# A minibinder at the tryptophan and arginine face of a UPF0102 protein

A tryptophan on a β-strand, beside a helix rich in arginine, marked the binding site on UPF0102 protein CVV42_18390 from unclassified Candidatus Riflebacteria. Its partner was a helical minibinder of 65 residues, and each candidate was made by swapping residues in the current lead, the best design up to that point. Every structure and outcome here came from computer prediction, with no laboratory measurement behind it.

Target sequence: MSEARKQLGNRGEDLALTHLEALGMRLVDRNYRWRGGEIDLIMRDGNILVFAEVRSKSGVGHGTPLETINYKKRRQIERCARQYLAHKKVSPDVCCRFDAVGVLIQKDGSVKIEHIPDAFRLGE

Starting binder: MSEEEKINFLEFLLDQGIIDKKDLEELIEQVKNGDYSGFEYYYRIVFPGFEEDFLEFLERKRRRQ

Predicted complex (target, then binder):
């Protein structure tokens, strides 16, 4: 991965984090990795544990993070979240949800954030 | 689930790096003593989403025997 793409990804995550904090959420963990899966941001929204997938884009993309997140990727995120819950011994009664956050960084330096709360849930 | 099936699932958790060996030994002892609370916690959290992985684990275990 080029340094420029890595810096775009890192900036996108920082912007997403700032956005979620502005909504009143609190950061729990970030960049959690397990067996090829990764959860970009883990937040608390009151009593709800929120797993946020962050997608950074530059240019003319039209998709929302949900529209570009296929079944295979959703399954990878779900599996990583289940491992996180088990590893951290989180109570099974804690409510969880998955958010998608799209960060568009335009050439003039302006930023647009597309936040889709509750984009999907753990498969019950 | 039989006792053997529960123990197989707990061994699968170790294989996946979800629990360590000390946890496995404690959970197996609990199951053998009729205490399923630890097993049920992990089964509820982990098994949904890992069904195929667990089946593959059982297949690998069977081939080694």
């Amino acid at each position: 991965m080029s340094e420029a793409r890595k810096q775009l990804g890192n900036r996108g995550e920082d912007l997403a984090l700032t956005h979620l904090e502005a909504l009143g959420m609190r950061l729990v963990d970030r960049n959690y990795r397990w067996r090829g899966g990764e959860i970009d941001l883990i937040m608390r929204d009151g009593n709800i544990l929120v797993f946020a997938e962050v997608r950074s884009k530059s240019g003319v993309g039209h998709g929302t993070p949900l529209e570009t997140i296929n079944y295979k990727k959703r399954r990878q995120i779900e599996r990583c979240a289940r491992q996180y819950l088990a590893h951290k011994k989180v109570s099974p009664d804690v409510c969880c949800r998955f958010d998608a956050v799209g960060v568009l960084i335009q050439k003039d330096g302006s930023v647009k954030i597309e936040h889709i709360p509750d984009a999907f849930r753990l498969g019950e | 689930m039989s006792e053997e099936e529960k123990i197989n699932f707990l061994e699968f958790l170790l294989d996946q790096g979800i629990i360590d060996k000390k946890d496995l030994e404690e959970l197996i002892e609990q199951v053998k003593n009729g205490d399923y609370s630890g097993f049920e916690y992990y089964y509820r959290i982990v098994f949904p989403g890992f069904e195929e992985d667990f089946l593959e684990f059982l297949e690998r275990k069977r081939r080694r025997q």

In the starting model, the binder's first helix met target Arg35, next to the tryptophan, Trp34. Its third helix lay against the target helix spanning Arg75 to His87 and reached the following loop, around Lys89 and Pro92.

## The loop around target Pro92 and the strand at Trp34

The first candidate carried Y41W in the third helix. Binder Tyr41 had hydrogen-bonded to the backbone of target Leu85 and Val90 while resting against Lys89 and Pro92. Were the binder to take on Y41W, the model predicted, the result would be a loss of binding. The tryptophan lay against target Lys89, Val90 and Pro92 without the hydrogen bonds, suggesting that a larger ring did not make up for the missing hydroxyl.

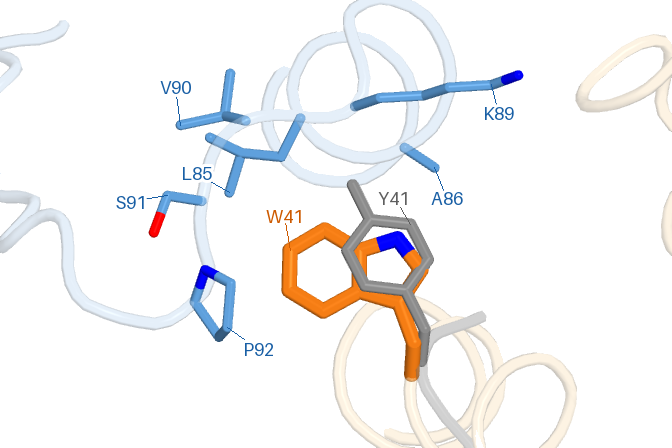
Y41W near target Leu85, Lys89, Val90 and Pro92, with the old side chain in gray, the new one in orange and target residues in blue. In every panel, a dashed line is a polar contact in that particular model; the text counts only contacts that most of the models share.

Q16N shortened a residue in the first helix, Gln16, which had leaned on target Arg35 and formed hydrogen bonds with it, including through the backbone. The takeaway for Q16N was that predicted binding held steady. The asparagine transferred its packing and backbone hydrogen bond to target Trp34, while binder Ile18 settled against target Gln83 and Ala86. Gains and losses apparently balanced, and the swap was not kept.

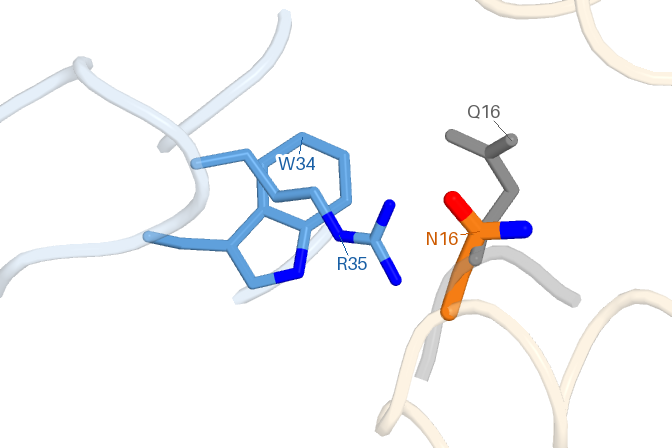
Q16N beside target Trp34 and Arg35.

## Along the target's arginine helix

V46A and D53E came together in the third helix. Binder Val46 had only grazed target Arg82 and Ala86, whereas Asp53 had formed a salt bridge with target Arg79. Swapped into the current lead, the pair impaired predicted binding. The model could not place this candidate reliably, so the smaller hydrophobic side chain, the longer acid or both could have been responsible.

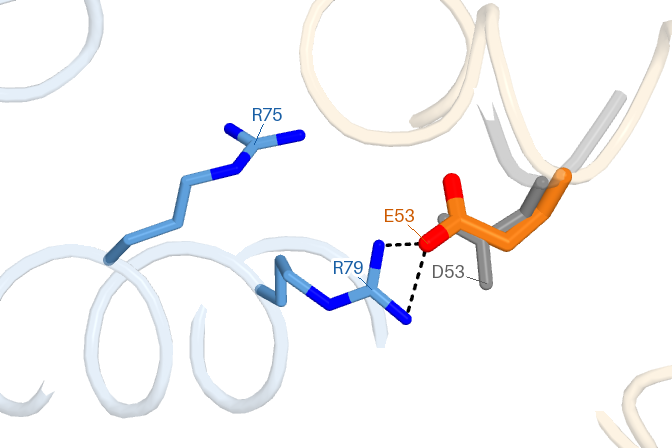
D53E near target Arg75 and Arg79.

P48Q replaced a third-helix proline that had rested against target Arg82. By the model's reckoning, this variant was a weaker binder than the current lead. The glutamine merely brushed target Arg82 and Gly123. Proline's compact ring probably suited the arginine's hydrocarbon stem better than a flexible polar chain did, and it may also have shaped the local backbone.

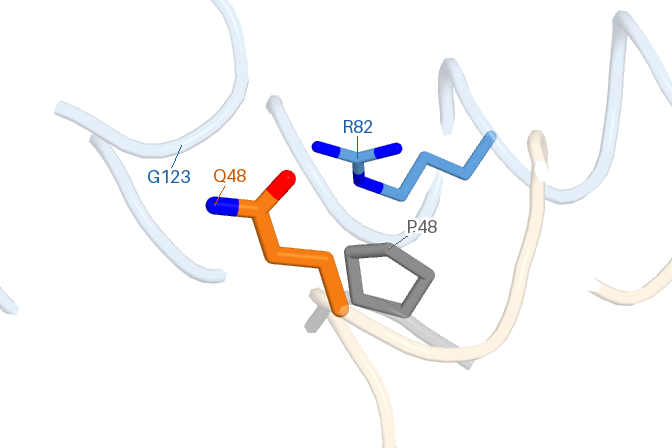
P48Q with target Arg82 and Gly123.

## The Trp34 edge and the loop after the helix

Q16M returned to binder Gln16, with its packing and hydrogen bonds at target Arg35. Were the binder to adopt Q16M, the expected result would be an improvement in binding. The methionine lay against both target Trp34 and Arg35, with backbone hydrogen bonds to each. Its long nonpolar chain probably covered the indole and the arginine stem together, where glutamine and asparagine had each favored one. This candidate became the current lead.

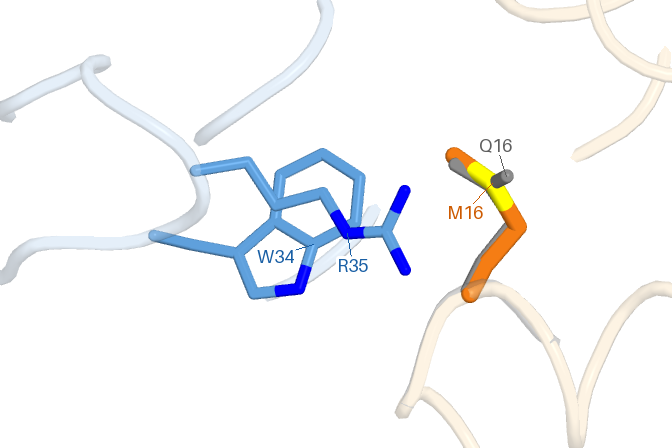
Q16M beside target Trp34 and Arg35.

The next candidate combined I18Y and Y41I. Binder Ile18, in the loop after the first helix, had lightly touched target Trp34, Gln83, Ala86 and His87. Binder Tyr41 had bonded to the backbone of target Leu85 and Val90 and packed along Lys89, Val90 and Pro92. The takeaway was that predicted binding deteriorated sharply. No dependable arrangement of the complex emerged, so crowding at position 18 could not be separated from the loss of the tyrosine at 41.

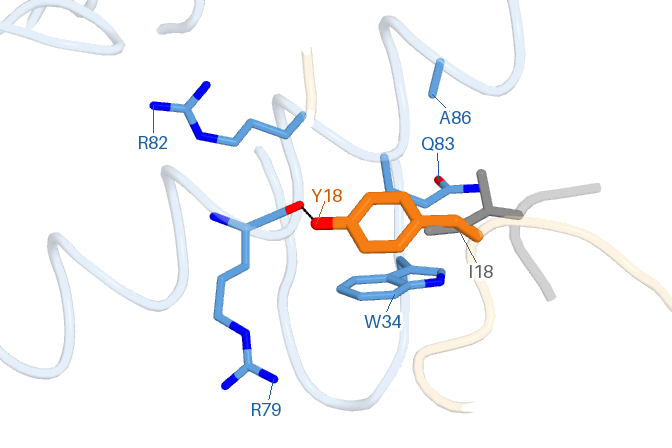
I18Y among target Trp34, Arg79, Arg82, Gln83 and Ala86.

## Charges near target Arg75 and Arg79

D53N removed the charge from binder Asp53, the salt-bridge partner of target Arg79, while nearly preserving its shape. Introduced into the current lead, it severely impaired modelled binding. The asparagine still hydrogen-bonded to that arginine, but a neutral amide was apparently a poor substitute for a carboxylate in the same polar pairing.

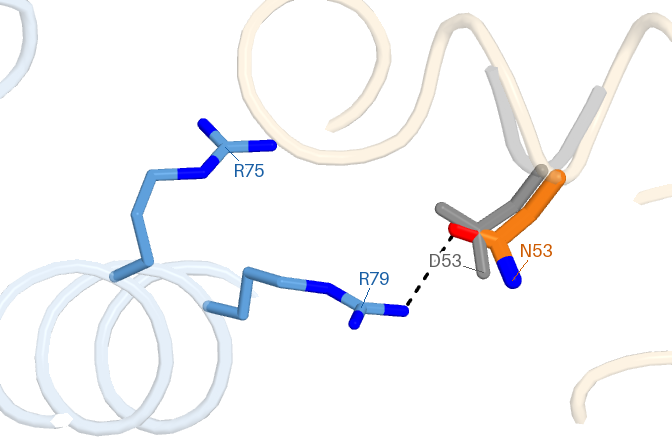
D53N near target Arg75 and Arg79.

E52K reversed the charge next door. Binder Glu52 had paired with target Arg75 in the starting model but had no lasting contact in the current lead. By the model's reckoning, the variant was about as good a binder as that lead. The lysine found no stable partner either, which may explain why a positive charge was tolerated near so many arginines. It was not retained.

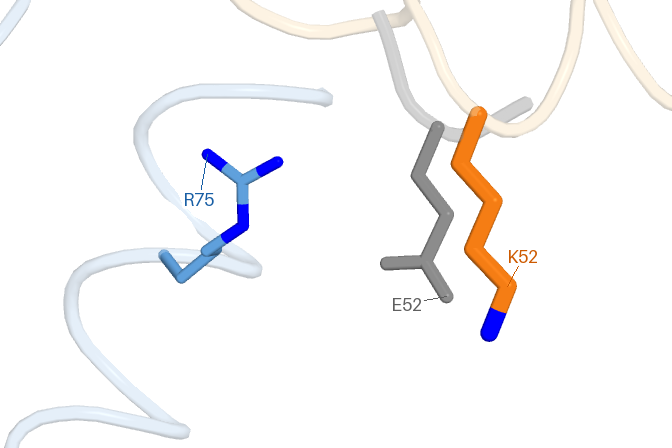
E52K near target Arg75.

## Packing at both ends of the site

M16K was paired with F50Q. Binder Met16 had covered target Trp34 and Arg35 and made backbone hydrogen bonds to them, while Phe50, in the third helix, had nestled against target Trp34, Arg79 and Arg82. Were the binder to take on both swaps, the predicted result would be a large loss of binding. The model found no convincing placement for it. Making both partners of the target's tryptophan polar plausibly undid a hydrophobic cluster, although neither swap was tested alone.

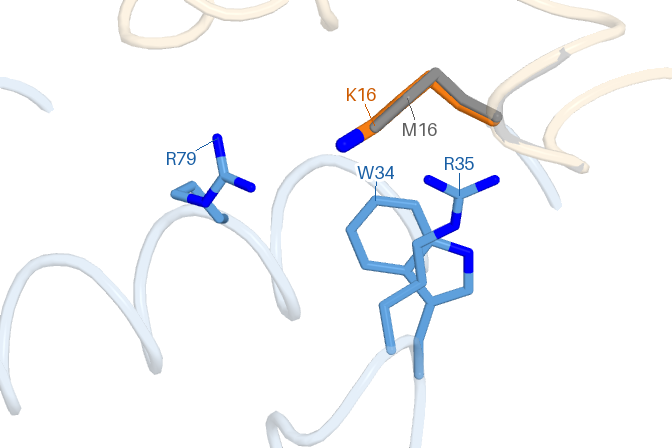
M16K, laid onto the earlier design's pose, with target Trp34, Arg35 and Arg79.

Y41H came with I45V, one helical turn away. Binder Tyr41 had held its backbone partners, target Leu85 and Val90, and packed along the Pro92 loop. Binder Ile45 had lain against target Arg82 and Ala86, with a backbone hydrogen bond to Arg82. The takeaway for this pair was that computed binding deteriorated. The histidine only skimmed the loop. The valine kept the hydrogen bond but packed against target Leu85 and Ala86, and binder Pro48 lost its contact with target Arg82. The smaller side chains seemed to loosen the fit, in unknown shares.

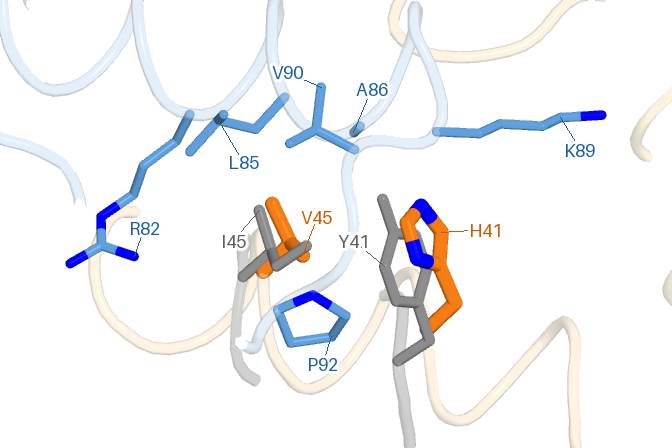
Y41H and I45V with target Arg82, Leu85, Ala86, Lys89, Val90 and Pro92.

F50L altered only binder Phe50, which had been in contact with target Trp34, Arg79 and Arg82. Placed in the current lead, it greatly impaired predicted binding, and the model gave no trustworthy complex. Because leucine is also hydrophobic, the position probably needed the phenyl ring's size or flat face, which can pack against an indole and form cation–π interactions with arginine.

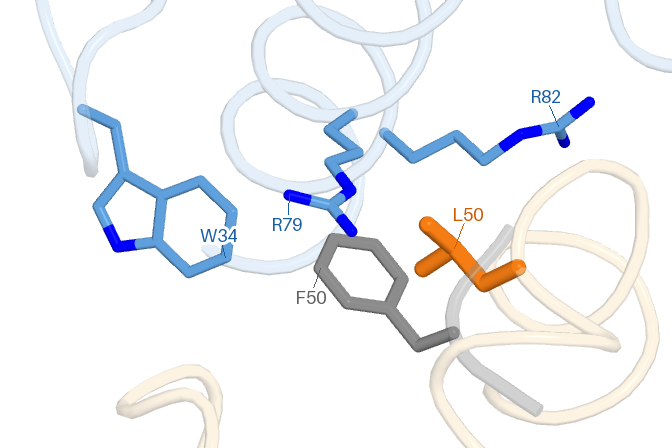
F50L with target Trp34, Arg79 and Arg82.

## Around target Lys89

D23E and Y41K were tried together. Binder Asp23, in the second helix, had formed a salt bridge with target Lys89, and Tyr41 had made its usual bonds and packing from target Leu85 to Pro92. By the model's reckoning, this candidate bound about as well as the current lead. The glutamate preserved the salt bridge, and the new lysine packed only against target Pro92. Binder Tyr42 gained a hydrogen bond to target Lys89, while Met16 lost its packing on target Arg35. That new bond may have compensated, but the tyrosine's hydrogen bonds at position 41 were evidently not indispensable. Neither swap was kept.

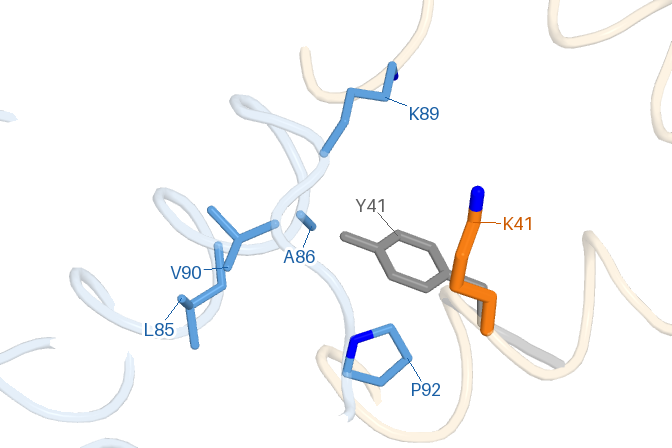
Y41K near target Leu85, Lys89, Val90 and Pro92.

## Beside target Arg79 and Arg35

G49A added a methyl group in the third helix, where binder Gly49 had offered just a backbone hydrogen bond to target Arg79. Were the binder to carry G49A, the modelled result would be stronger binding. The alanine retained that bond and tucked against target Glu78 and Arg79. It probably filled a small gap, and alanine's greater preference for helices may have helped. This became the current lead.

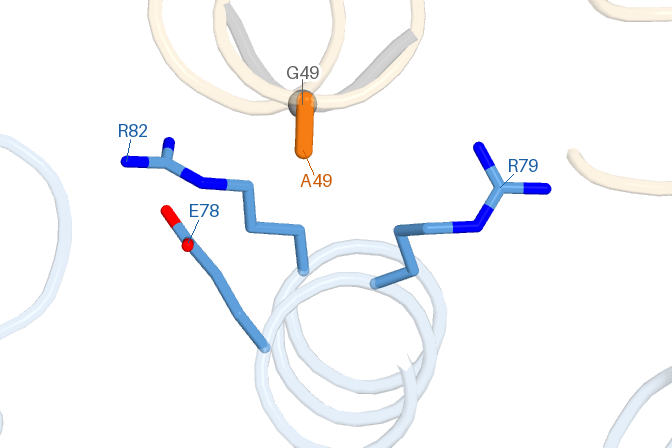
G49A with target Glu78, Arg79 and Arg82.

G17E arrived with D53P. Binder Gly17, in the loop after the first helix, had scarcely reached target Gln83 and His87, while Asp53 had kept its salt bridge to target Arg79. The takeaway was that predicted binding improved, and both swaps entered the current lead. The glutamate packed against target Arg35, a contact that binder Met16 gave up. The proline lay against target Arg79, and binder Ile45 gained contact with target Pro92.

Neither swap could claim the gain alone. Given the outcome of D53N, the contacts did not fully explain why losing the charge was tolerated here. Proline's packing may have offered an alternative to the ion pair, or the added acid at position 17 may have compensated.

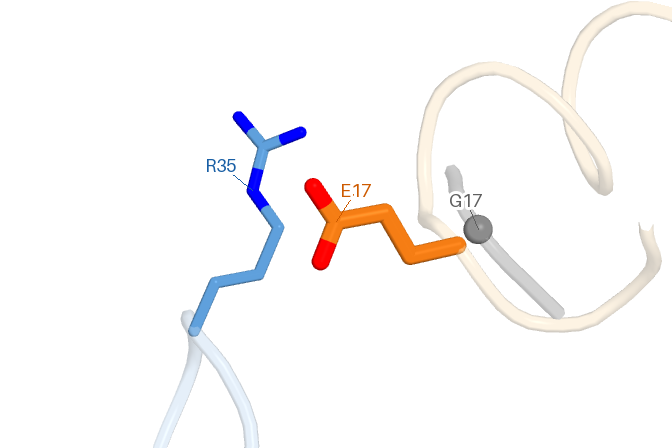
G17E beside target Arg35.

## Target Lys89, Ala86 and the periphery

D23E was then tested alone, lengthening the binder aspartate that had paired with target Lys89. Swapped into the current lead, it did not appreciably alter predicted binding. The salt bridge persisted, presumably because the flexible lysine could reach either acid, and the lead kept Asp23.

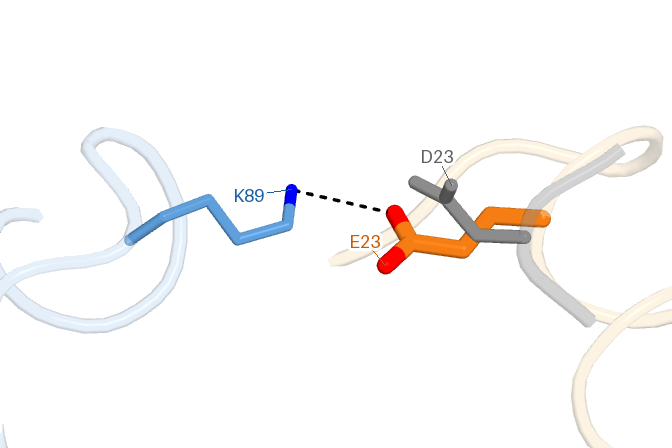
D23E with target Lys89.

Y42G removed the side chain of binder Tyr42, which had rested on target Ala86 from the third helix. By the model's reckoning, the variant was a far weaker binder than the current lead. The glycine made no persistent contact. So large an effect suggested more than lost packing, and glycine may also have destabilized the helix or the binder's core.

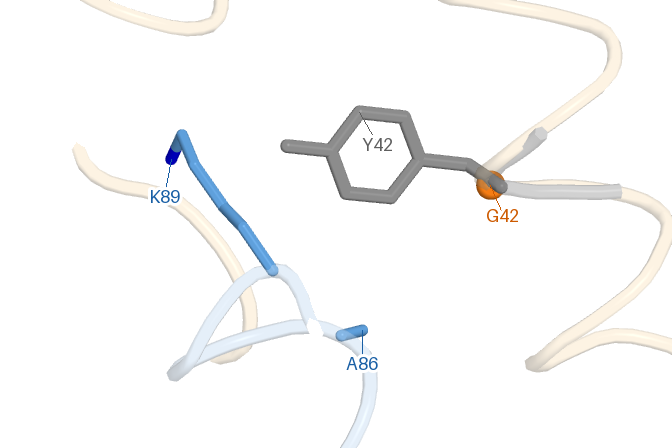
Y42G near target Ala86 and Lys89.

D35N neutralized binder Asp35, a loop residue with no regular contact with the target. Were the binder to take on D35N, the prediction was for essentially no change in binding. The asparagine likewise stayed clear of the target, which probably explained the indifference, although binder Glu17 gained a backbone hydrogen bond to target Gln83. The swap was not adopted.

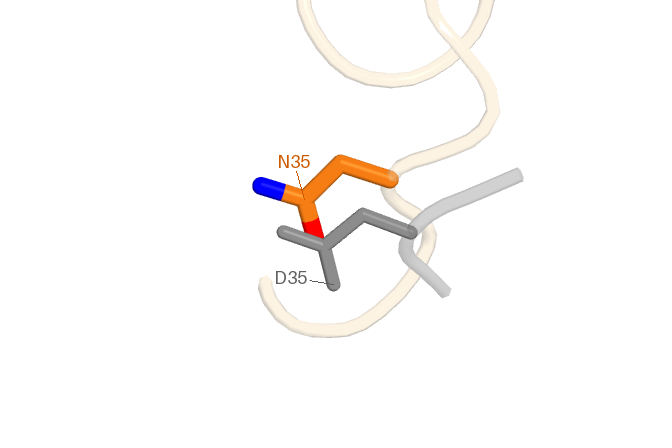
D35N, with no target residue close enough to be drawn.

## What the site favored

The best design carried Q16M, G17E, G49A and D53P. It was predicted to bind far better than the starting design, and its interface was modelled with confidence.

Final binder: MSEEEKINFLEFLLDMEIIDKKDLEELIEQVKNGDYSGFEYYYRIVFPAFEEPFLEFLERKRRRQ

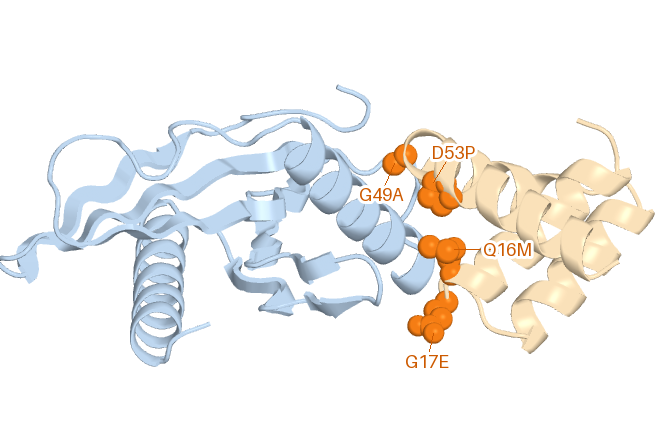
The whole final complex, with the target in pale blue, the binder in pale orange and the side chains that differ from the start as orange spheres.

The predictions favored nonpolar packing against target Trp34 and the stems of the nearby arginines. On the binder, that meant methionine at position 16, phenylalanine at 50, proline at 48 and alanine at 49. Binder Tyr42 and Ile45 covered target Ala86, although the isoleucine was never changed alone. Tyrosine remained the best-supported choice at 41, where it bonded to the target backbone, but lysine was tolerated alongside D23E.

The preferred charges depended on context. Either acid served at binder position 23, opposite target Lys89, while the swaps at 35 and 52 mattered little. Facing target Arg79, the predictions favored aspartate over asparagine at 53, and favored proline there when Glu17 came with it. In the final model, binder Glu52 paired with that arginine and Arg44 with target Asp93.

Above all, the predictions argued against removing the aromatic rings at binder positions 42 and 50 or putting asparagine at 53. They also disfavored tryptophan at 41 and glutamine at 48.